The target is the regulatory protein ArsR from Desulfurobacteriaceae, or possibly one domain of it. Its binding site is a helical surface, formed by stretches near both ends of the chain, where hydrophobic side chains lie among lysines and glutamates.

Target sequence: MVLLSEISKGELIRKAEILKVLGHPERLAILFLVYDKELCVKELMKELQISQPKVSQHVGLMKELGILSFHKEGTKVLYKLDNPEVREIIDTLLKFV

The starting design is a 64-residue minibinder that meets this surface with its second and third helices.

Starting sequence: MKEEDKKELEYLIELAKSKDPDNQLFALMQMFKFLEKPDDYSEDDRVEIVKTFFTIIEIIKEQQ

The predicted pose of the binder on its target:
């Protein structure tokens, strides 16, 4: 574990912004679904019963912050959770699901 | 930050140490409430909140 005293104040504030984003119920549900698989927007809409604009906004925000990444497979854009620090947090939370 | 909030953060750390899954989940959920409203806290207070969150995560992980 990296000592928190060795992390800059600015980096800790960036972590605070990431944690705020993780704390939204719909975004957290997305992260649970993509923890072990890659999903496109339509699959997320179906699994979560959330409108396309809302799903697109959530994954766009999480992509912008480096929480999610994506790649293209044919005509689909598939989102995945590959941020190691966020995966650790989600893994810990999944023990209570 | 307010003294009440500091005491709450200390309490949540103690709850995580209890090894009770319900207490540990409660502590994490309360930490997300602190993180949800950053405008209520100074930059230094937000740093302390982040540090408390990761302390709680580490406590829970070490019990696996």
């Amino acid at each position: 574990m990296v000592l928190l005293s060795e992390i800059s104040k600015g980096e800790l504030i960036r972590k605070a912004e990431i944690l705020k984003v993780l704390g939204h119920p719909e975004r957290l549900a997305i992260l649970f679904l993509v923890y072990d698989k890659e999903l496109c927007v339509k699959e997320l809409m179906k699994e979560l019963q959330i409108s396309q604009p809302k799903v697109s906004q959530h994954v766009g925000l999480m992509k912008e912050l480096g929480i999610l990444s994506f790649h293209k497979e044919g005509t689909k854009v598939l989102y995945k959770l590959d941020n190691p620090e966020v995966r650790e947090i989600i893994d810990t939370l999944l023990k209570f699901v | 930050m307010k003294e009440e909030d500091k005491k709450e953060l200390e309490y949540l750390i103690e709850l995580a140490k209890s090894k009770d899954p319900d207490n540990q989940l409660f502590a994490l959920m309360q930490m997300f409430k602190f993180l949800e409203k950053p405008d209520d806290y100074s930059e230094d207070d937000r740093v302390e909140i982040v540090k408390t969150f990761f302390t709680i995560i580490e406590i829970i992980k070490e019990q696996q």

All structures and binding effects here, however believable, are computed rather than measured. Each mutant is made from the best design so far, called the reference, and compared with it. Mutations are always in the binder.

## Mutant 1

Problem: What does Glu43→Thr, in helix 3, do to predicted binding?

Solution: It brings a predicted loss. Glu43 forms a salt bridge with target Lys9 and rests against target Ile13. The short, neutral threonine keeps only Ile13, which binder Val47 stops touching. The lost charge pair and thinner packing may both contribute.

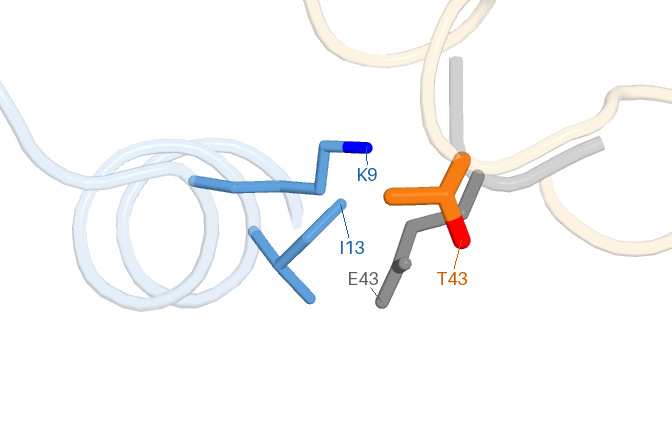
Glu43→Thr, with the old side chain gray, the new one orange, and target Lys9 and Ile13 blue. Only one of the repeated predictions is pictured each time, with dashes for its possible hydrogen bonds; a bond that most other predictions lack is treated as absent in the text.

## Mutant 2

Problem: How does Val50→Thr, further along helix 3, fare?

Solution: It ranks lower. Valine lies against target Ala16 and Leu19, whereas threonine retains only Ala16. The shapes are similar, but trading a methyl for a hydroxyl probably weakens hydrophobic packing when nothing else changes.

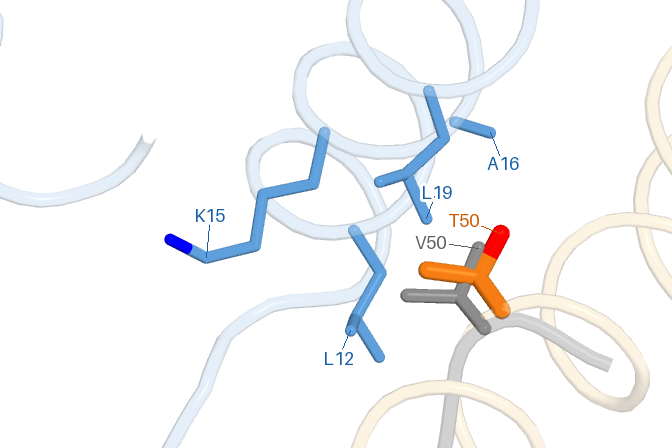
Val50→Thr beside target Leu12, Lys15, Ala16 and Leu19.

## Mutant 3

Problem: Glu36→Gln removes a charge from helix 2. What follows?

Solution: The calculation favors it. Glutamate only grazes target Lys20, while glutamine hydrogen-bonds to that residue's backbone. An amide can donate a hydrogen bond and a carboxylate cannot, which plausibly explains the gain. Gln36 joins the reference.

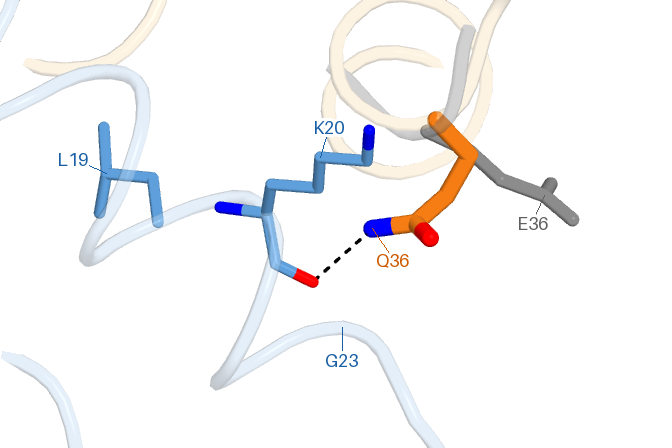
Glu36→Gln near target Leu19, Lys20 and Gly23.

## Mutant 4

Problem: What happens when Phe54→Met replaces a ring in helix 3 with a flexible chain?

Solution: The mutant comes out behind in the prediction. Phe54 nestles among target Met1, Leu4, Lys15, Leu19 and Ile89, linking both stretches of the site. Methionine merely brushes target Leu4 and Glu85, apparently lacking the breadth to fill this space.

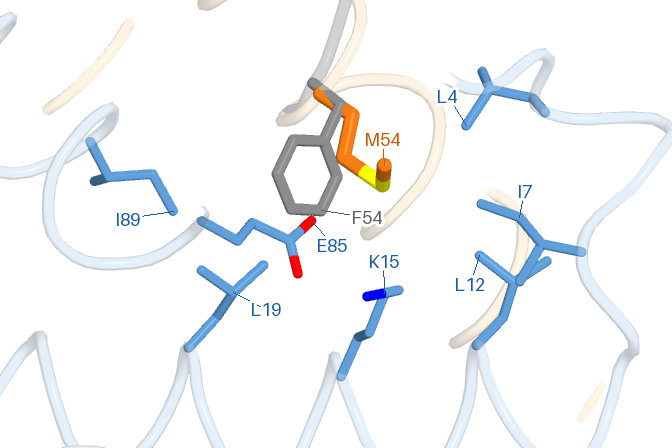
Phe54→Met amid target Leu4, Lys15, Leu19, Glu85 and Ile89.

## Mutant 5

Problem: Where does Leu35→Phe in helix 2, with Glu43→Asp and Phe54→Leu in helix 3, rank?

Solution: About level with the reference, which stays. Phe35 keeps target Leu19 and adds Lys20, and binder Val50 picks up target Lys15. However, Asp43 holds target Ile13 but loses Lys9, and Leu54 retains only target Leu4. Gains and losses may cancel.

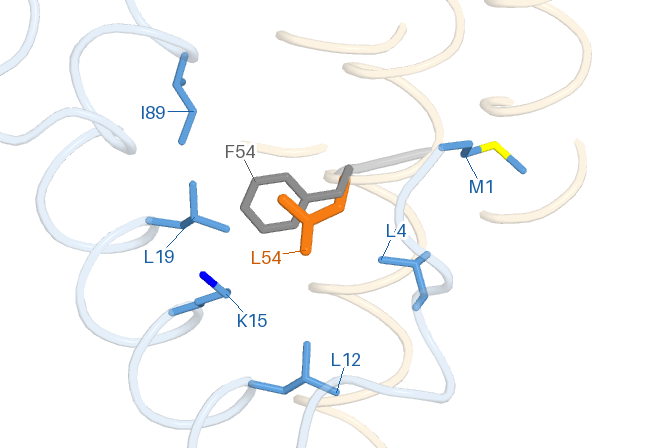
Phe54→Leu with target Met1, Leu4, Lys15, Leu19 and Ile89.

## Mutant 6

Problem: What comes of pairing Leu28→Ala in helix 2 with Lys51→Arg in helix 3?

Solution: A large predicted loss. In the reference, Leu28 lightly touches target Leu93 and Phe96, and Lys51 leans on target Leu4. The mutant cannot be placed reliably on the target, so its contacts are unknown. Alanine may leave a cavity, or arginine may fit poorly.

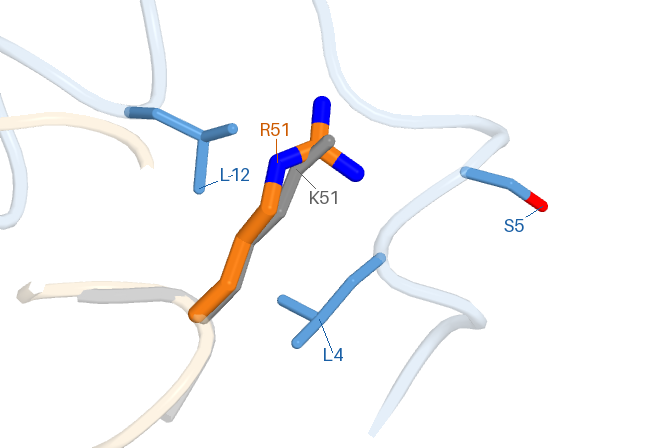
Lys51→Arg near target Leu4, Ser5 and Leu12.

## Mutant 7

Problem: How do Met29→Ile in helix 2 and Asp44→Glu in helix 3 perform together?

Solution: They rank far lower. Met29 skims target Leu93, while isoleucine finds no lasting partner. Glu44 preserves the salt bridge to target Lys9. Elsewhere, binder Leu28 gains target Phe96 and binder Val47 loses target Ile13. These modest shifts do not explain so large a drop.

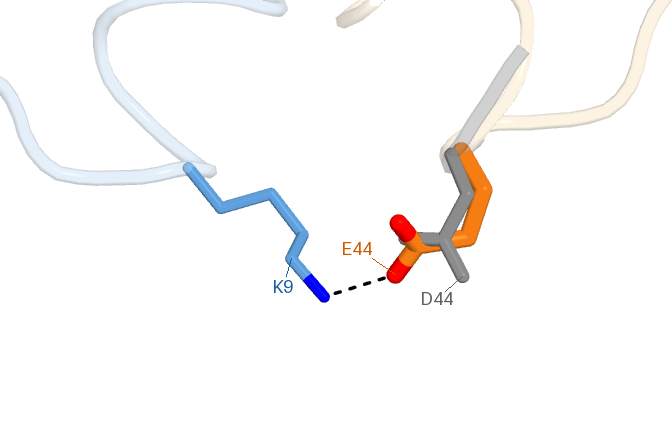
Asp44→Glu beside target Lys9.

## Mutant 8

Problem: What is predicted for Leu25→Met and Leu35→Phe in helix 2, plus Val50→Met in helix 3?

Solution: The set is computed to be strongly unfavorable. The original residues meet target Phe96, Leu19 and Ala16, respectively, but the mutant has no dependable binding geometry. A long methionine might crowd target Ala16, although no single mutation can be blamed.

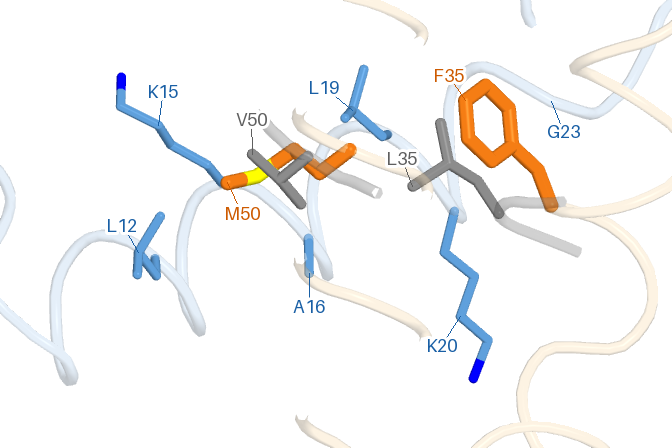
Val50→Met and Leu35→Phe with target Leu12, Ala16, Leu19 and Lys20.

## Mutant 9

Problem: Gln24→Trp puts a large aromatic group on helix 2. How does it compare?

Solution: It falls far behind in the prediction. Gln24 sits against target Phe96, and with tryptophan the arrangement of the complex becomes uncertain. Aromatic rings can stack well, but there may be too little room for an indole here.

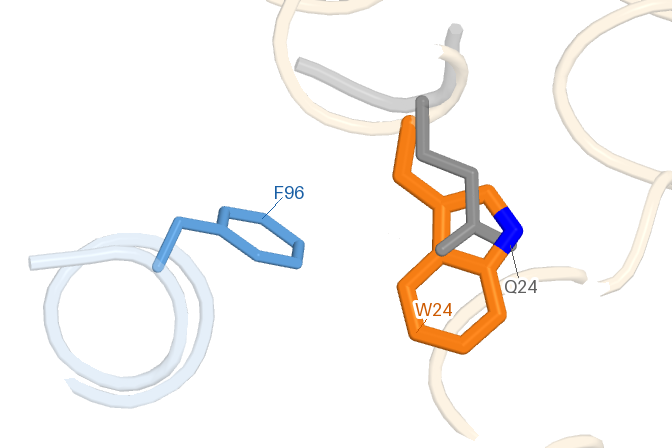
Gln24→Trp next to target Phe96.

## Mutant 10

Problem: How does the calculation treat Leu25→Tyr and Phe32→Leu in helix 2, with Phe53→Leu in helix 3?

Solution: It strongly disfavors them. In the reference, Leu25 touches target Phe96, Phe32 covers target Leu22, Gly23 and Leu93, and Phe53 meets target Leu19 and Ile89. No trustworthy complex emerges for the mutant. Removing both rings may hollow out the hydrophobic center, though Tyr25 could also interfere.

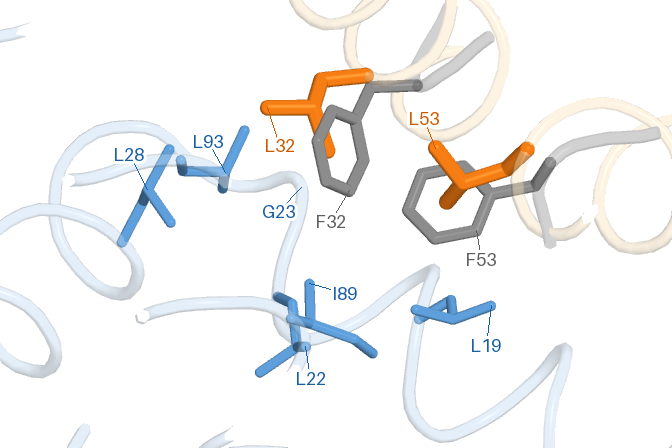
Phe32→Leu and Phe53→Leu with target Leu19, Leu22, Gly23, Ile89 and Leu93.

## Mutant 11

Problem: What results from Phe32→Tyr in helix 2 and Lys61→Arg in helix 3?

Solution: The predicted loss is large, and the binder's placement is unresolved. Tyrosine adds a hydroxyl where Phe32 faces target Leu22, Gly23 and Leu93, and burying it could be costly. Arginine keeps the charge but might disturb the salt bridge Lys61 makes with target Glu88. Their effects cannot be separated.

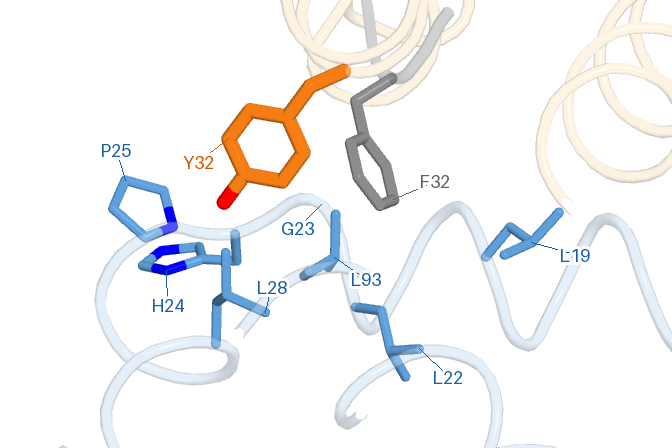
Phe32→Tyr among target Leu19, Leu22, Gly23 and Leu93.

## Mutant 12

Problem: Where do Phe32→Leu and Gln36→Tyr, both in helix 2, leave the design?

Solution: It ranks far lower, with no convincing fit to the target. The mutations remove both the ring over target Leu22, Gly23 and Leu93 and the amide bonded to the backbone of target Lys20. Repeated losses suggest that Phe32 matters, although it has not been changed alone.

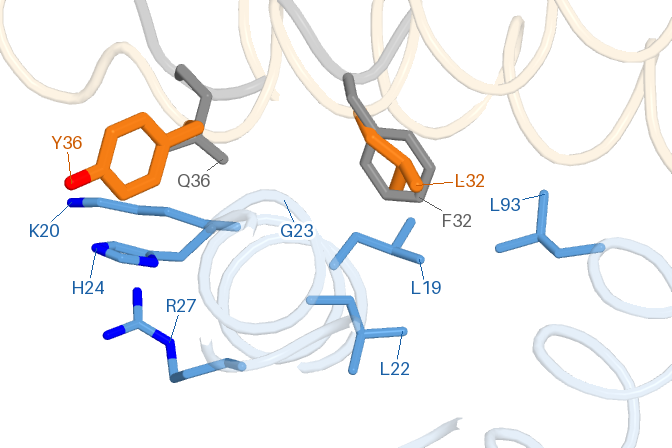
Gln36→Tyr and Phe32→Leu near target Lys20, Leu22, Gly23 and Leu93.

## Mutant 13

Problem: What is the effect of Glu43→Asp with Phe54→Tyr, both in helix 3?

Solution: A predicted gain. Tyr54 gives up target Met1 but keeps Leu4, Lys15, Leu19 and Ile89, and hydrogen-bonds to target Glu85. Asp43 stays on target Ile13 without the Lys9 salt bridge, while binder Val50 gains target Lys15. A ring that also reaches a polar partner may help, but the credit belongs to the pair. Both enter the reference.

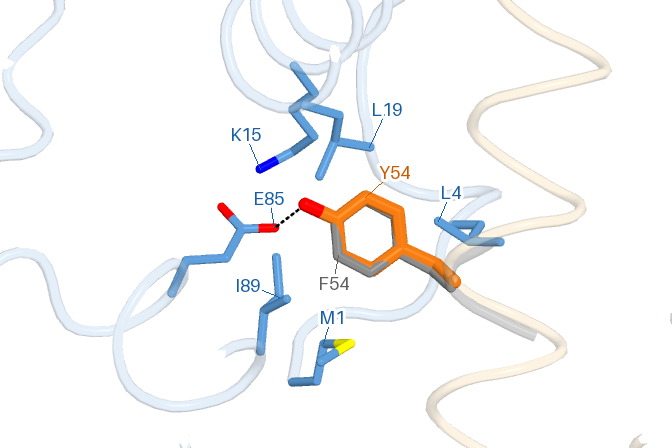
Phe54→Tyr with target Leu4, Lys15, Leu19, Glu85 and Ile89.

## Mutant 14

Problem: How does Leu35→Phe, in helix 2, fare on its own?

Solution: It comes out ahead in the prediction and is kept. Leucine reaches only target Leu19, whereas phenylalanine spans Ala16, Leu19 and Lys20. Binder Val50 and Tyr54 lose their hold on target Leu19, but the ring's wider coverage seems to outweigh that. Its companions in mutants 5 and 8, or the different reference, may have hidden this benefit.

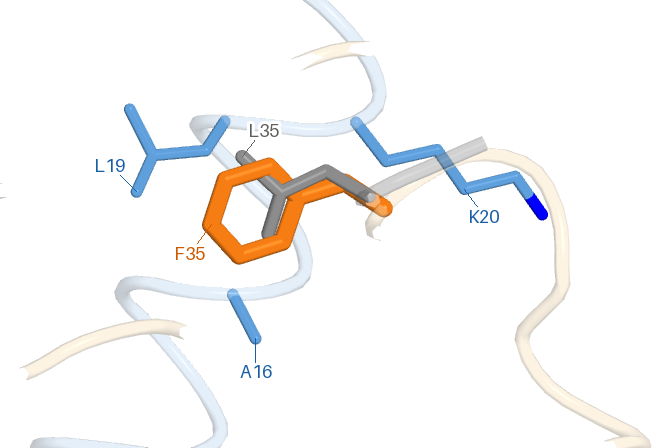
Leu35→Phe against target Ala16, Leu19 and Lys20.

## Mutant 15

Problem: What do Arg46→Val, Val50→Thr and Tyr54→Phe, all in helix 3, do together?

Solution: They are computed to be favorable, and all are carried forward. Val46 keeps target Ile13 but drops arginine's salt bridge to target Glu17. Position 50 shifts from target Ala16 to Leu12. Phe54 exchanges the hydrogen bond to target Glu85 for packing and regains target Leu19. Binder Val47 and Lys51 add contacts with target Lys9 and Leu12, respectively.

The helix appears to settle differently, which could explain why Thr50, unfavorable alone in mutant 2, is accommodated here.

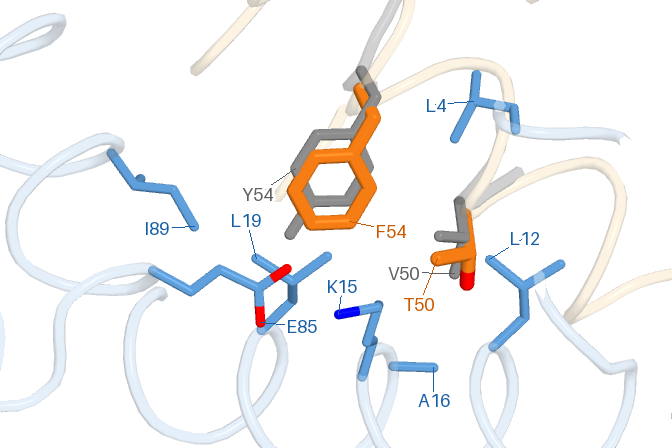
Tyr54→Phe and Val50→Thr with target Leu12, Ala16, Leu19, Glu85 and Ile89.

## Mutant 16

Problem: How does Gln64→Val, at the binder's C-terminus, compare?

Solution: The prediction is essentially unchanged, so Gln64 stays. Glutamine lies along target Lys95, while valine makes no persistent contact. This peripheral interaction probably contributes little.

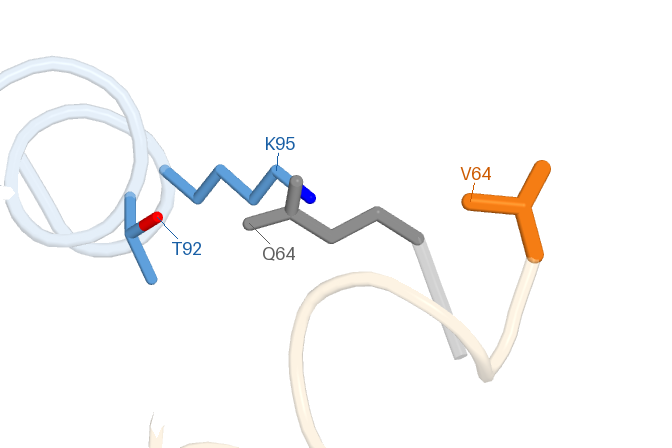
Gln64→Val near target Thr92 and Lys95.

## Mutant 17

Problem: What does Pro38→Ile do in the loop between helices 2 and 3?

Solution: It ranks about the same and is not adopted. Proline has no stable target contact in the reference. Isoleucine brushes target Ala16 and Lys20, and binder Asp39 gains a salt bridge to that lysine. Competition from water may limit the value of such a pair.

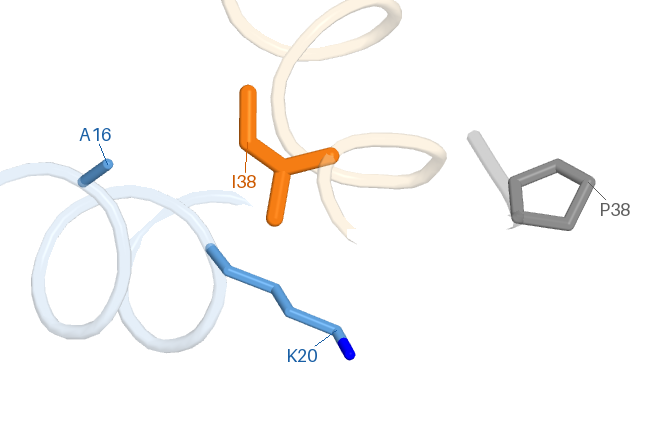
Pro38→Ile near target Ala16 and Lys20, with the old binder superimposed on the new pose.

## The best design

Mutant 15 is the best overall and ranks far higher than the start, with a confidently predicted interface. It carries Leu35→Phe, Glu36→Gln, Glu43→Asp, Arg46→Val and Val50→Thr, while position 54 has returned to phenylalanine.

Final sequence: MKEEDKKELEYLIELAKSKDPDNQLFALMQMFKFFQKPDDYSDDDVVEITKTFFTIIEIIKEQQ

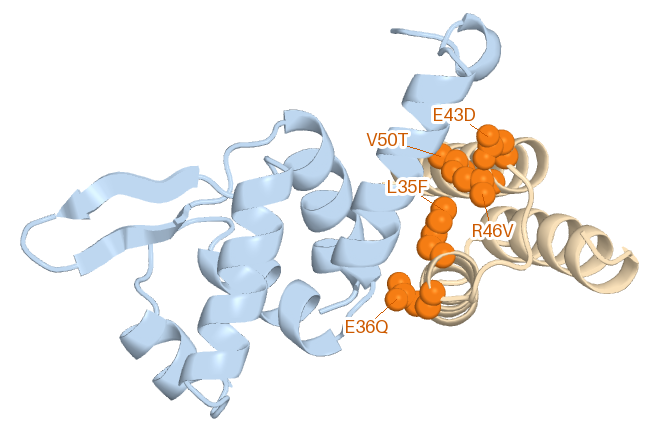
The final complex, with the target pale blue, the binder pale orange and side chains that differ from the start as orange spheres.

## What this target wants

The predictions favor aromatic coverage of the hydrophobic surface around target Leu19. The clearest evidence is at binder position 35, where phenylalanine outranks leucine, and position 54, where phenylalanine outranks methionine and tyrosine also serves. Binder Phe32 and Phe53 extend this coverage to target Leu93 and Ile89 and seem worth keeping, though that rests on combined mutations.

Around this center, the calculation favors glutamine at binder position 36, bonded to the backbone of target Lys20. The best design also keeps Gln24 and Leu25 against target Phe96, Leu28 against target Leu93, and salt bridges from Asp44 and Lys61 to target Lys9 and Glu88. Compact side chains work at binder positions 43, 46 and 50 in the right combinations, although threonine alone at 43 or 50 is a predicted loss.

The predictions argue against tryptophan at binder position 24 and against stripping away the central rings, while the changes tried at loop position 38 and the C-terminus make little difference.